Editing a minibinder against a Nocardia dehydratase

Target dehydratase: MAPENPDAGPLVVDGLEGLRGAAGAVLGPTNWVLIDQQRIDGFAEVTGDHQWIHVDVERAKSSPFGSTIAHGYLTLALCNLFLPQLIDVRNVSMGVNYGADRVRFPAPVAAGSRVRGSGEILACTDVPGGVQATIRVTVEIEGSAKPACVVDKLSRWIE

Starting binder: SAAEAAALRRAQSITYLERLIKYVEANPEEFSKDPDASTQYMLWFYDYIIDDDYDDDDDGDAGDDDFEVLFGMDLEEFLEFLREALEEARQ

Computed backbone of the complex, before any changes:
């Protein structure tokens, strides 16, 4: 299946009233993103997490993973790369990455794998000055039955 | 399809179990020197094989049960557990 399918563009939502009506919407998928060793090394550098399973290519070859793997938090961090490809809320002042609930990392991402985002709007709740959407984002791994990450993102849009 | 996803998951579980067993068999002194670190490392792999409840919104304790199953095993008990899990996955 072609990950570059152009009909996978974001759900366009008109204002907060449109957002309130969007619960239940299925989002994505996005295009694929390559998780190469350079990306993993970069995440290790900026976070300081240099555990051998992420950065020691030769040692990781003999590990049960068969390769280095991405940090779980790297896959979570990609959700903000994916989010504008999943949903586009217009006629609002700003969007806020407010929080995350129930983060799970069900499967490792081997170096050289591709991942993409998909989602579902689970709920929309009024908050002071805006609407909070709980969006379950799934980070899929090409060729895997289990995702790299599942997160209930708490995103707010402010009028 | 659902059948294709289930077949892929089973094949991946078999692959992970085979690799894990081979790793543990090849590295017995790692268990002897630092059993707690080895257990934590192996729990990462166990979750990929057994725990498919990553979307559950209830207050399930699959992680705690998985820890209790693996906690306290010596090397030979752990290998026996993995071999039984592999046999089960191949059925």
């Amino acid at each position: 299946m072609a990950p570059e399918n152009p009909d996978a563009g974001p759900l366009v939502v008109d204002g907060l009233e449109g957002l309130r009506g969007a619960a239940g919407a299925v989002l994505g998928p996005t295009n694929w993103v390559l998780i190469d060793q350079q990306r993993i090394d970069g995440f290790a550098e900026v976070t300081g997490d240099h555990q051998w399973i992420h950065v020691d290519v030769e040692r990781a070859k003999s590990s049960p993973f068969g390769s280095t793997i991405a940090h779980g938090y790297l896959t979570l961090a990609l959700c903000n790369l994916f989010l504008p490809q999943l949903i586009d809320v217009r006629n609002v002042s700003m969007g806020v990455n407010y929080g995350a609930d129930r983060v799970r990392f069900p499967a490792p991402v081997a170096a050289g794998s591709r991942v993409r985002g998909s989602g579902e709007i689970l709920a929309c709740t009024d908050v002071p000055g805006g609407v909070q959407a709980t969006i379950r984002v799934t980070v899929e791994i090409e060729g895997s039955a289990k995702p790299a990450c599942v997160v209930d993102k708490l995103s707010r849009w402010i009028e | 399809s659902a059948a294709e996803a289930a077949a892929l998951r089973r094949a991946q579980s078999i692959t992970y179990l085979e690799r894990l067993i081979k790793y543990v068999e090849a590295n017995p002194e790692e268990f002897s020197k630092d059993p707690d670190a080895s257990t934590q490392y192996m729990l990462w792999f166990y979750d990929y094989i057994i725990d498919d409840d990553y979307d559950d919104d209830d207050d399930g304790d699959a992680g705690d049960d998985d820890f209790e199953v693996l906690f306290g095993m010596d090397l030979e008990e752990f290998l026996e557990f993995l071999r039984e899990a592999l046999e089960e996955a191949r059925q």

None of these binders was made or tested, and all structures and binding effects are computed predictions.

The first mutant combined L8V in the binder's helix 1, F45Q in helix 3 and D52A in a loop. The starting design had no reliable placement on the target, so the old residues had no assignable contacts. Computed binding stayed about level, the placement remained uncertain, and the start stayed as the baseline.

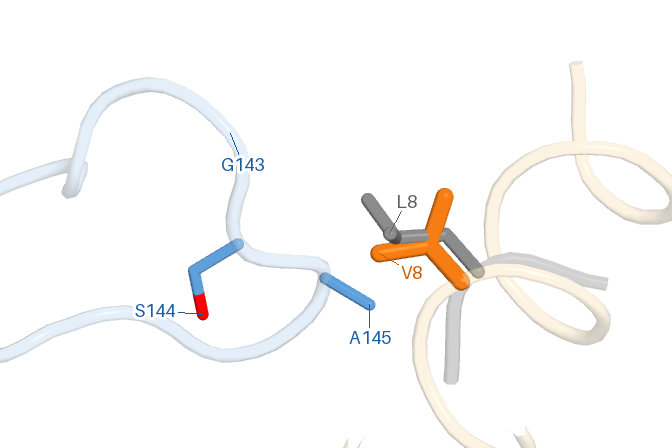
L8V near target Gly143, Ser144 and Ala145, with the old side chain gray, the new one orange and target residues blue. Dashes in these pictures mark polar contacts in a single prediction; the text goes by what most predictions agree on, which may be fewer bonds.

R19E reversed a charge on helix 1, again with no known partner. Predicted affinity decreased, but without a dependable pose, no contact could explain why.

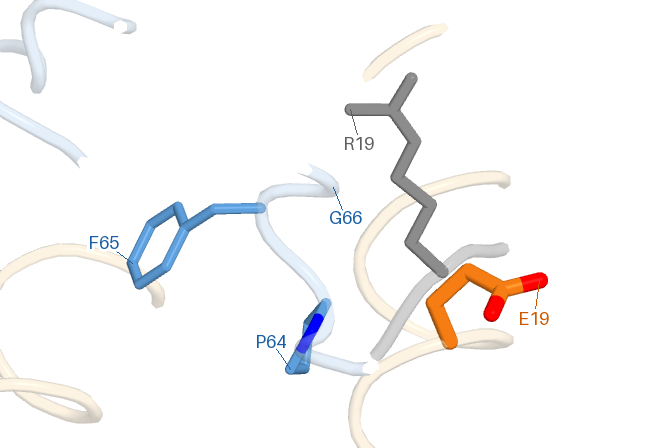
R19E beside target Pro64, Phe65 and Gly66.

Next came F45A and Y48F in helix 3 with D51E in the loop, on the same unplaced baseline. They were expected to make little difference, and the binder still found no definite site.

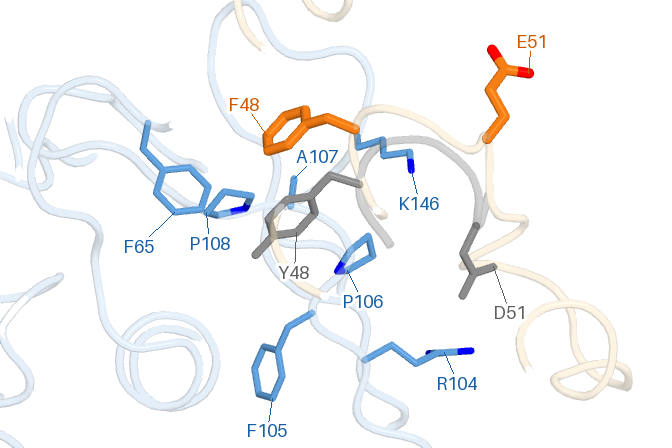
Y48F and D51E with target Phe65, Arg104 to Pro108, and Lys146.

D58N neutralized a loop aspartate whose contacts were likewise unknown. Computed binding hardly moved, and the pose stayed unresolved.

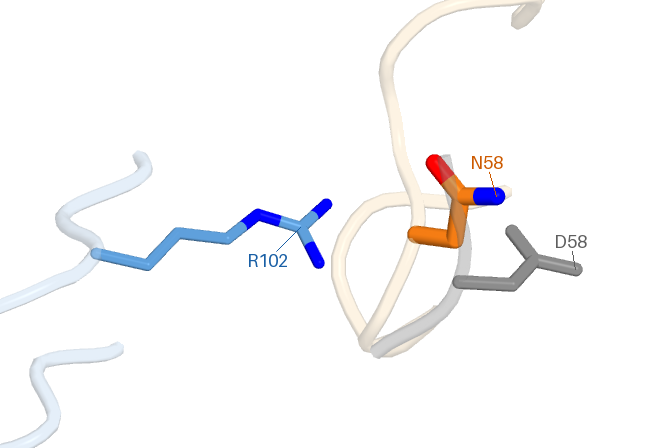
D58N near target Arg102.

R9N and Y16F on helix 1 were tried with D55E in the loop, none at a position with established contacts. Predicted affinity increased greatly, and this mutant became the baseline. The binder now had a defined pose: its Asn9 lay against target Ala145, its Phe16 against target Pro64 and Phe65, and its Glu55 just grazed target Arg104. Dropping the tyrosine hydroxyl plausibly suited the nonpolar proline and phenyl rings, but the three edits share the credit.

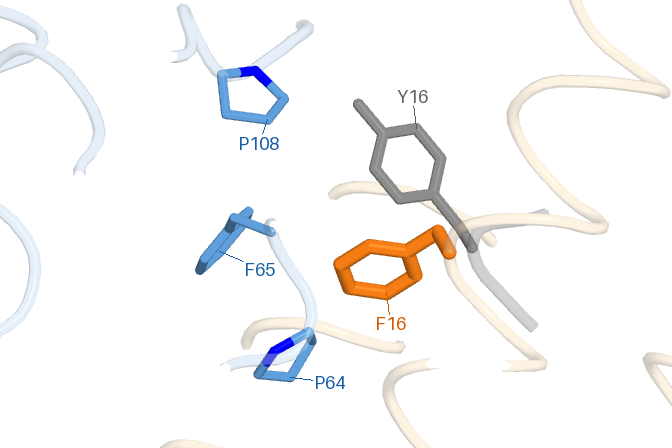
Y16F with target Pro64, Phe65 and Pro108.

G60D replaced a loop glycine that had no lasting contact with the target. The predicted effect was negligible, and the baseline was kept. The aspartate found no partner either.

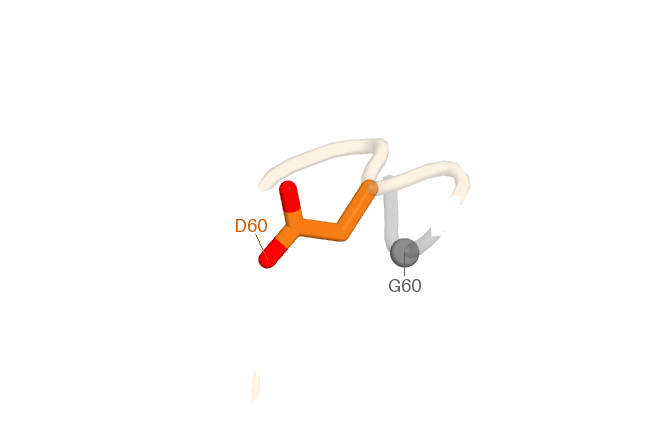
G60D, with no target residue close enough to draw.

G60D was then combined with A5R on helix 1 and D47I on helix 3, where the old residues only brushed target Ala145 and Pro106, respectively. The set was predicted to improve binding and was carried forward. Binder Arg5 rested on target Ala145 and hydrogen-bonded to its backbone, while binder Ile47 only skimmed target Phe105 and Pro106. Since G60D alone had been neutral, the gain probably came from arginine's longer reach, the removal of a charge near nonpolar residues, or both.

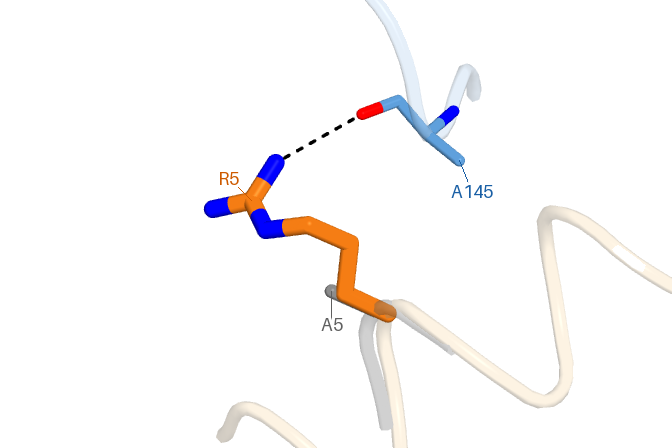
A5R beside target Ala145.

Another mutant carried N9R, Y23F and Y48I. Binder Asn9 had touched target Ala145, Tyr23 had covered target Ser62 to Pro64, and Tyr48 had spanned target Phe65 and Pro106 to Pro108. Computed binding went down. Binder Arg9 sat near the like charge of target Lys146, and Phe23 traded target Ser62 for Trp52. Of the tyrosine's partners, Ile48 kept only target Pro108. Repulsion and lost aromatic coverage may have outweighed new backbone hydrogen bonds to target Lys146.

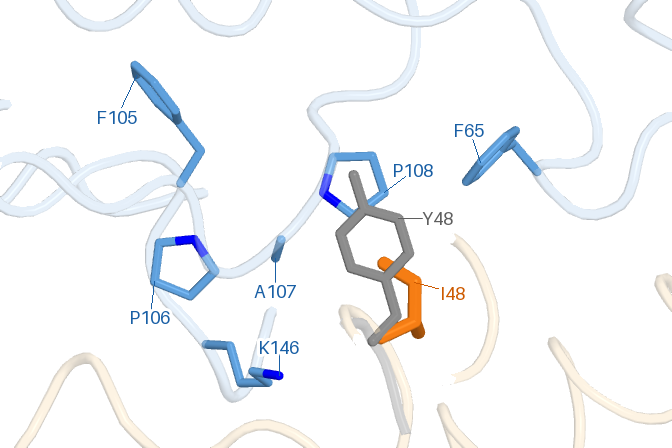
Y48I with target Phe65, Phe105 to Pro108, and Lys146.

L20F enlarged a helix 1 residue lying on target Pro64. Predicted affinity was essentially unchanged, so leucine stayed. The ring met the same proline and nothing more, suggesting the extra bulk had little to do.

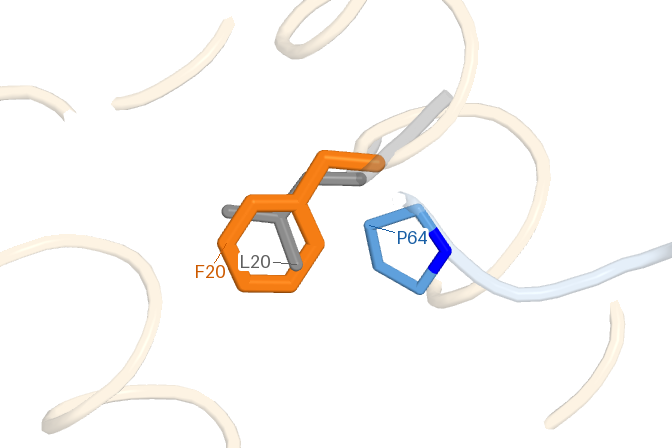
L20F beside target Pro64.

Q12T, Y23M and W44R came together. Binder Gln12 had hydrogen-bonded to target Ser144 and the Ala145 backbone, Tyr23 had lain along target Ser62 to Pro64, and Trp44 on helix 3 had nestled against target Trp52, Pro64 and Phe65. This mutant was predicted to destabilize the complex severely, and no reliable pose remained. Putting a charge against that nonpolar cluster was a likely cause, though W44R was never tried alone.

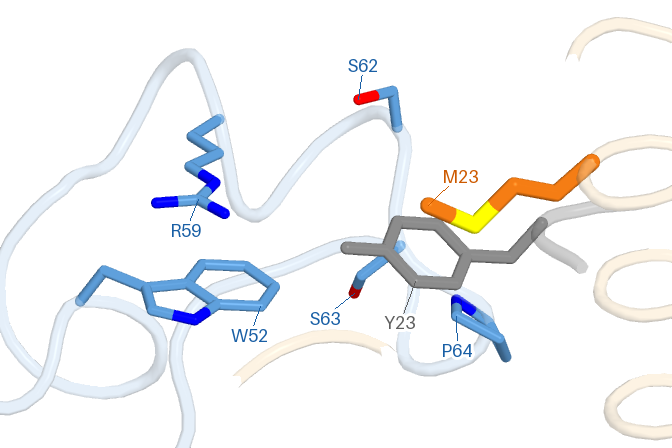
Y23M with target Trp52, Arg59 and Ser62 to Pro64.

D57P replaced a loop aspartate that formed a salt bridge with target Arg136. Computed binding held steady, and the edit was not kept. Proline leaned on target Arg102 instead, so either the bridge mattered little or the new contact made up for it.

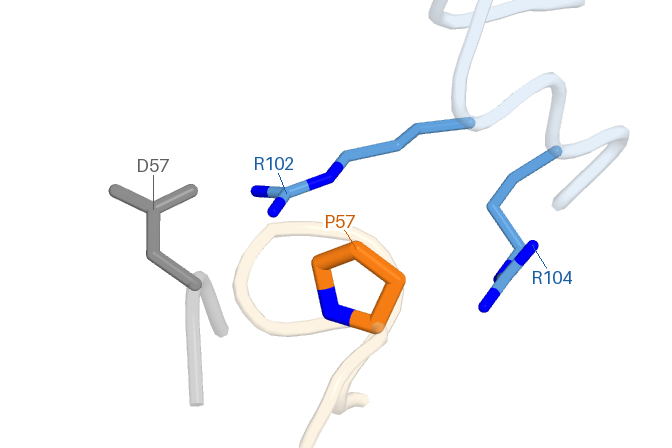
D57P near target Arg102 and Arg104, with the old binder laid onto the new pose.

Y54R changed a loop tyrosine lying among target Arg104, Pro106, Lys146 and Pro147. It was expected to hurt. The arginine scarcely reached target Arg104, and binder Asp57 lost its salt bridge. An aromatic ring can cover prolines and the carbon stems of basic side chains, whereas another positive charge was probably repelled.

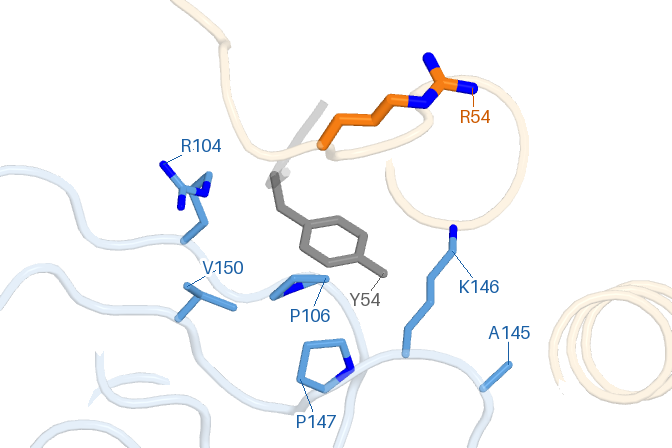
Y54R with target Arg104, Pro106, Ala145 to Pro147, and Val150.

Y23W, D57P and D58G altered the tyrosine on target Ser62 to Pro64, the aspartate paired with target Arg136, and a loop residue without a steady partner. Predicted affinity stayed about the same, leaving the baseline in place. Binder Trp23 additionally reached target Trp52, while Asp56 exchanged a backbone hydrogen bond to target Arg102 for a salt bridge and Tyr54 lost its packing on target Arg104. Gains and losses may have cancelled.

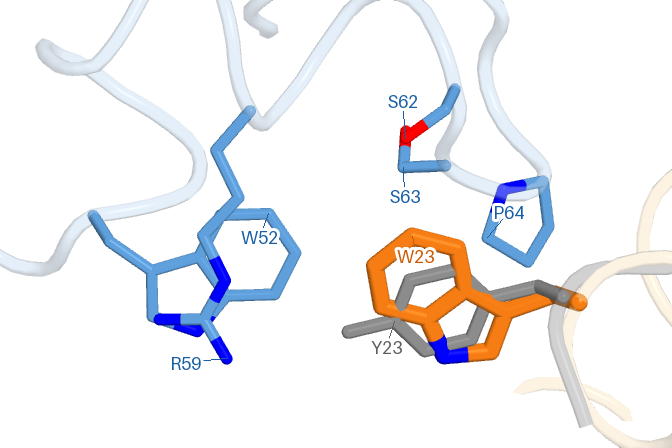
Y23W with target Trp52, Arg59 and Ser62 to Pro64.

F16M, E30Q and D57E followed. Binder Phe16 had covered target Pro64 and Phe65, while Glu30 on helix 2 and Asp57 had paired with target Arg59 and Arg136, respectively. Computed binding went down sharply. Methionine retained only target Phe65, and both salt bridges disappeared. Since position 57 had already tolerated losing its bridge, the missing ring and the neutralized Glu30 were the stronger suspects.

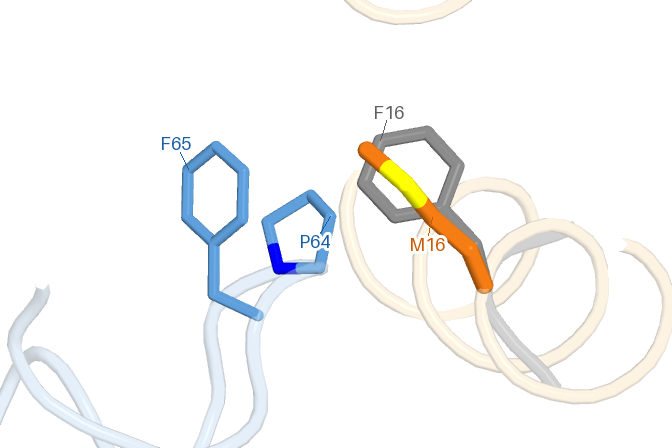
F16M beside target Pro64 and Phe65.

R19E was tried again on the current baseline, where the arginine stretched along target Pro64, Phe65 and Gly66 and hydrogen-bonded to the Phe65 backbone. It was predicted to impair binding greatly. Glutamate touched only target Pro64, and binder Gln12 lost its hydrogen bond to target Ser144. Shorter and unable to donate a hydrogen bond, glutamate was presumably a poor substitute, and new contacts elsewhere with target Lys146 did not compensate.

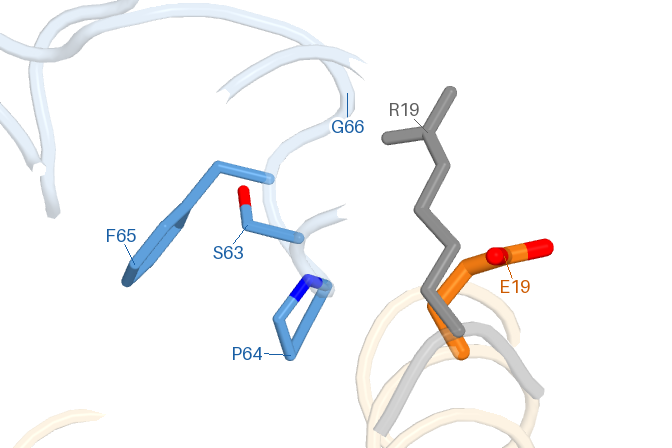
R19E with target Ser63 to Gly66.

T39E added a charge at a helix 3 position with no persistent target contact. It was expected neither to help nor to hurt, and was left out. Glutamate also went unpartnered. Binder Gln12 again lost its hydrogen bond to target Ser144, which suggested that bond was dispensable.

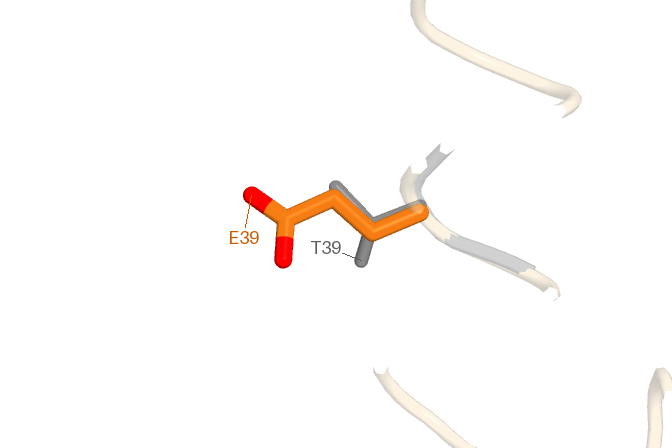
T39E, with no target residue close enough to draw.

Y23M, now alone, replaced the tyrosine lying over target Ser62 to Pro64. Predicted affinity increased, making this the baseline. Methionine touched only target Pro64, but binder Asp52 gained a salt bridge to target Lys146 and Tyr54 reached target Val150. A flexible side chain may have let the binder settle better than tyrosine did. The result also pointed to Q12T or W44R as the source of the earlier lost pose.

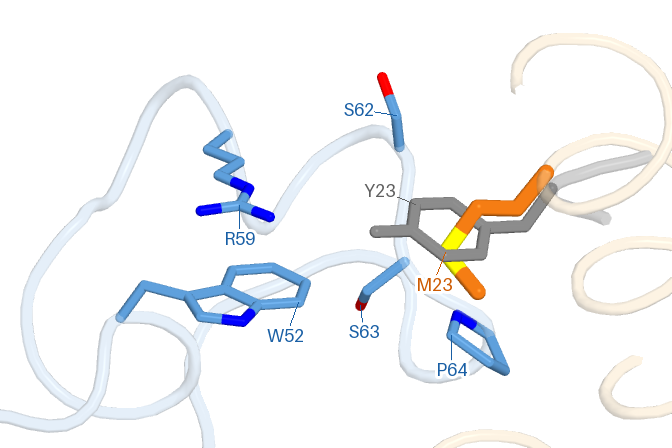
Y23M beside target Trp52, Arg59 and Ser62 to Pro64.

F16W enlarged the ring seated on target Pro64 and Phe65. Computed binding went down steeply. Tryptophan kept target Phe65 and reached Pro108 but left Pro64, while binder Arg19 and Gln12 lost their packing on target Phe65 and Ser144, respectively. The larger ring probably disturbed the seating of helix 1, and like methionine here, it failed to cover the proline.

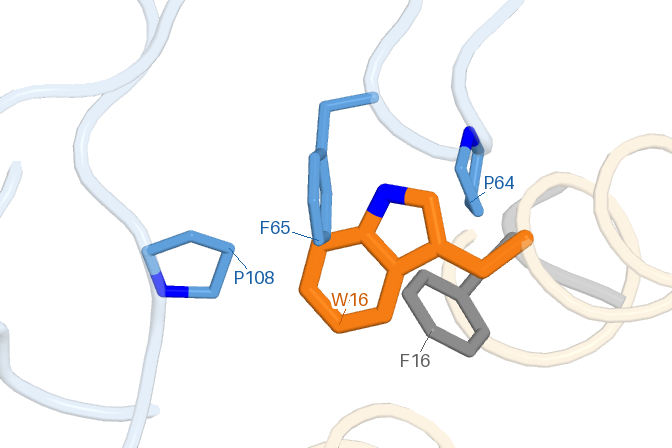
F16W with target Pro64, Phe65 and Pro108.

The best design carried A5R, R9N, Y16F, Y23M, D47I, D55E and G60D. It had a confidently modelled interface and far better predicted binding than the start.

Final binder: SAAERAALNRAQSITFLERLIKMVEANPEEFSKDPDASTQYMLWFYIYIIDDDYEDDDDDDAGDDDFEVLFGMDLEEFLEFLREALEEARQ

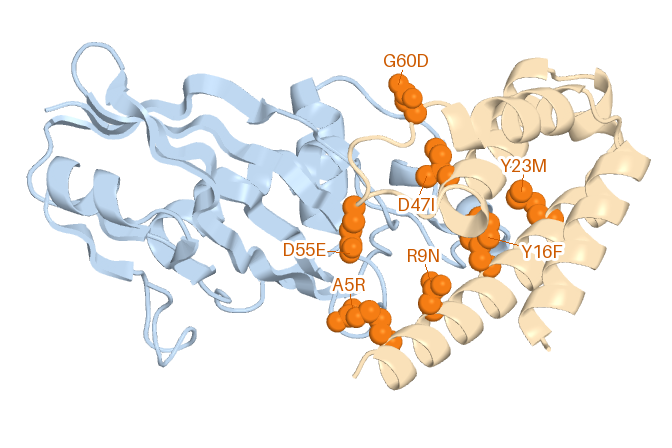
The final complex, with the target pale blue, the binder pale orange and side chains that differ from the start as orange spheres.

The predictions favored close nonpolar coverage of target Pro64 and Phe65. On the binder, that meant phenylalanine at 16, arginine at 19 to reach the target backbone, leucine or phenylalanine at 20, and methionine at 23. Binder Trp44 and Tyr48 extended the aromatic surface, although they were only replaced alongside other edits.

Around that core, the predictions favored binder Tyr54 against the target's prolines and basic side chains, with acidic residues facing positive charges, such as Glu30 at target Arg59 and Asp52 at target Lys146. Binder Arg5, Leu8, Asn9 and Gln12 lined the target's Gly143 to Ala145 loop, while positions 39, 57 and 60 tolerated change. The computed results argued against a larger ring at 16, an acid at 19 or a positive charge at 54, and less certainly against arginine at 9 or 44 and losing the rings at 16 or 48.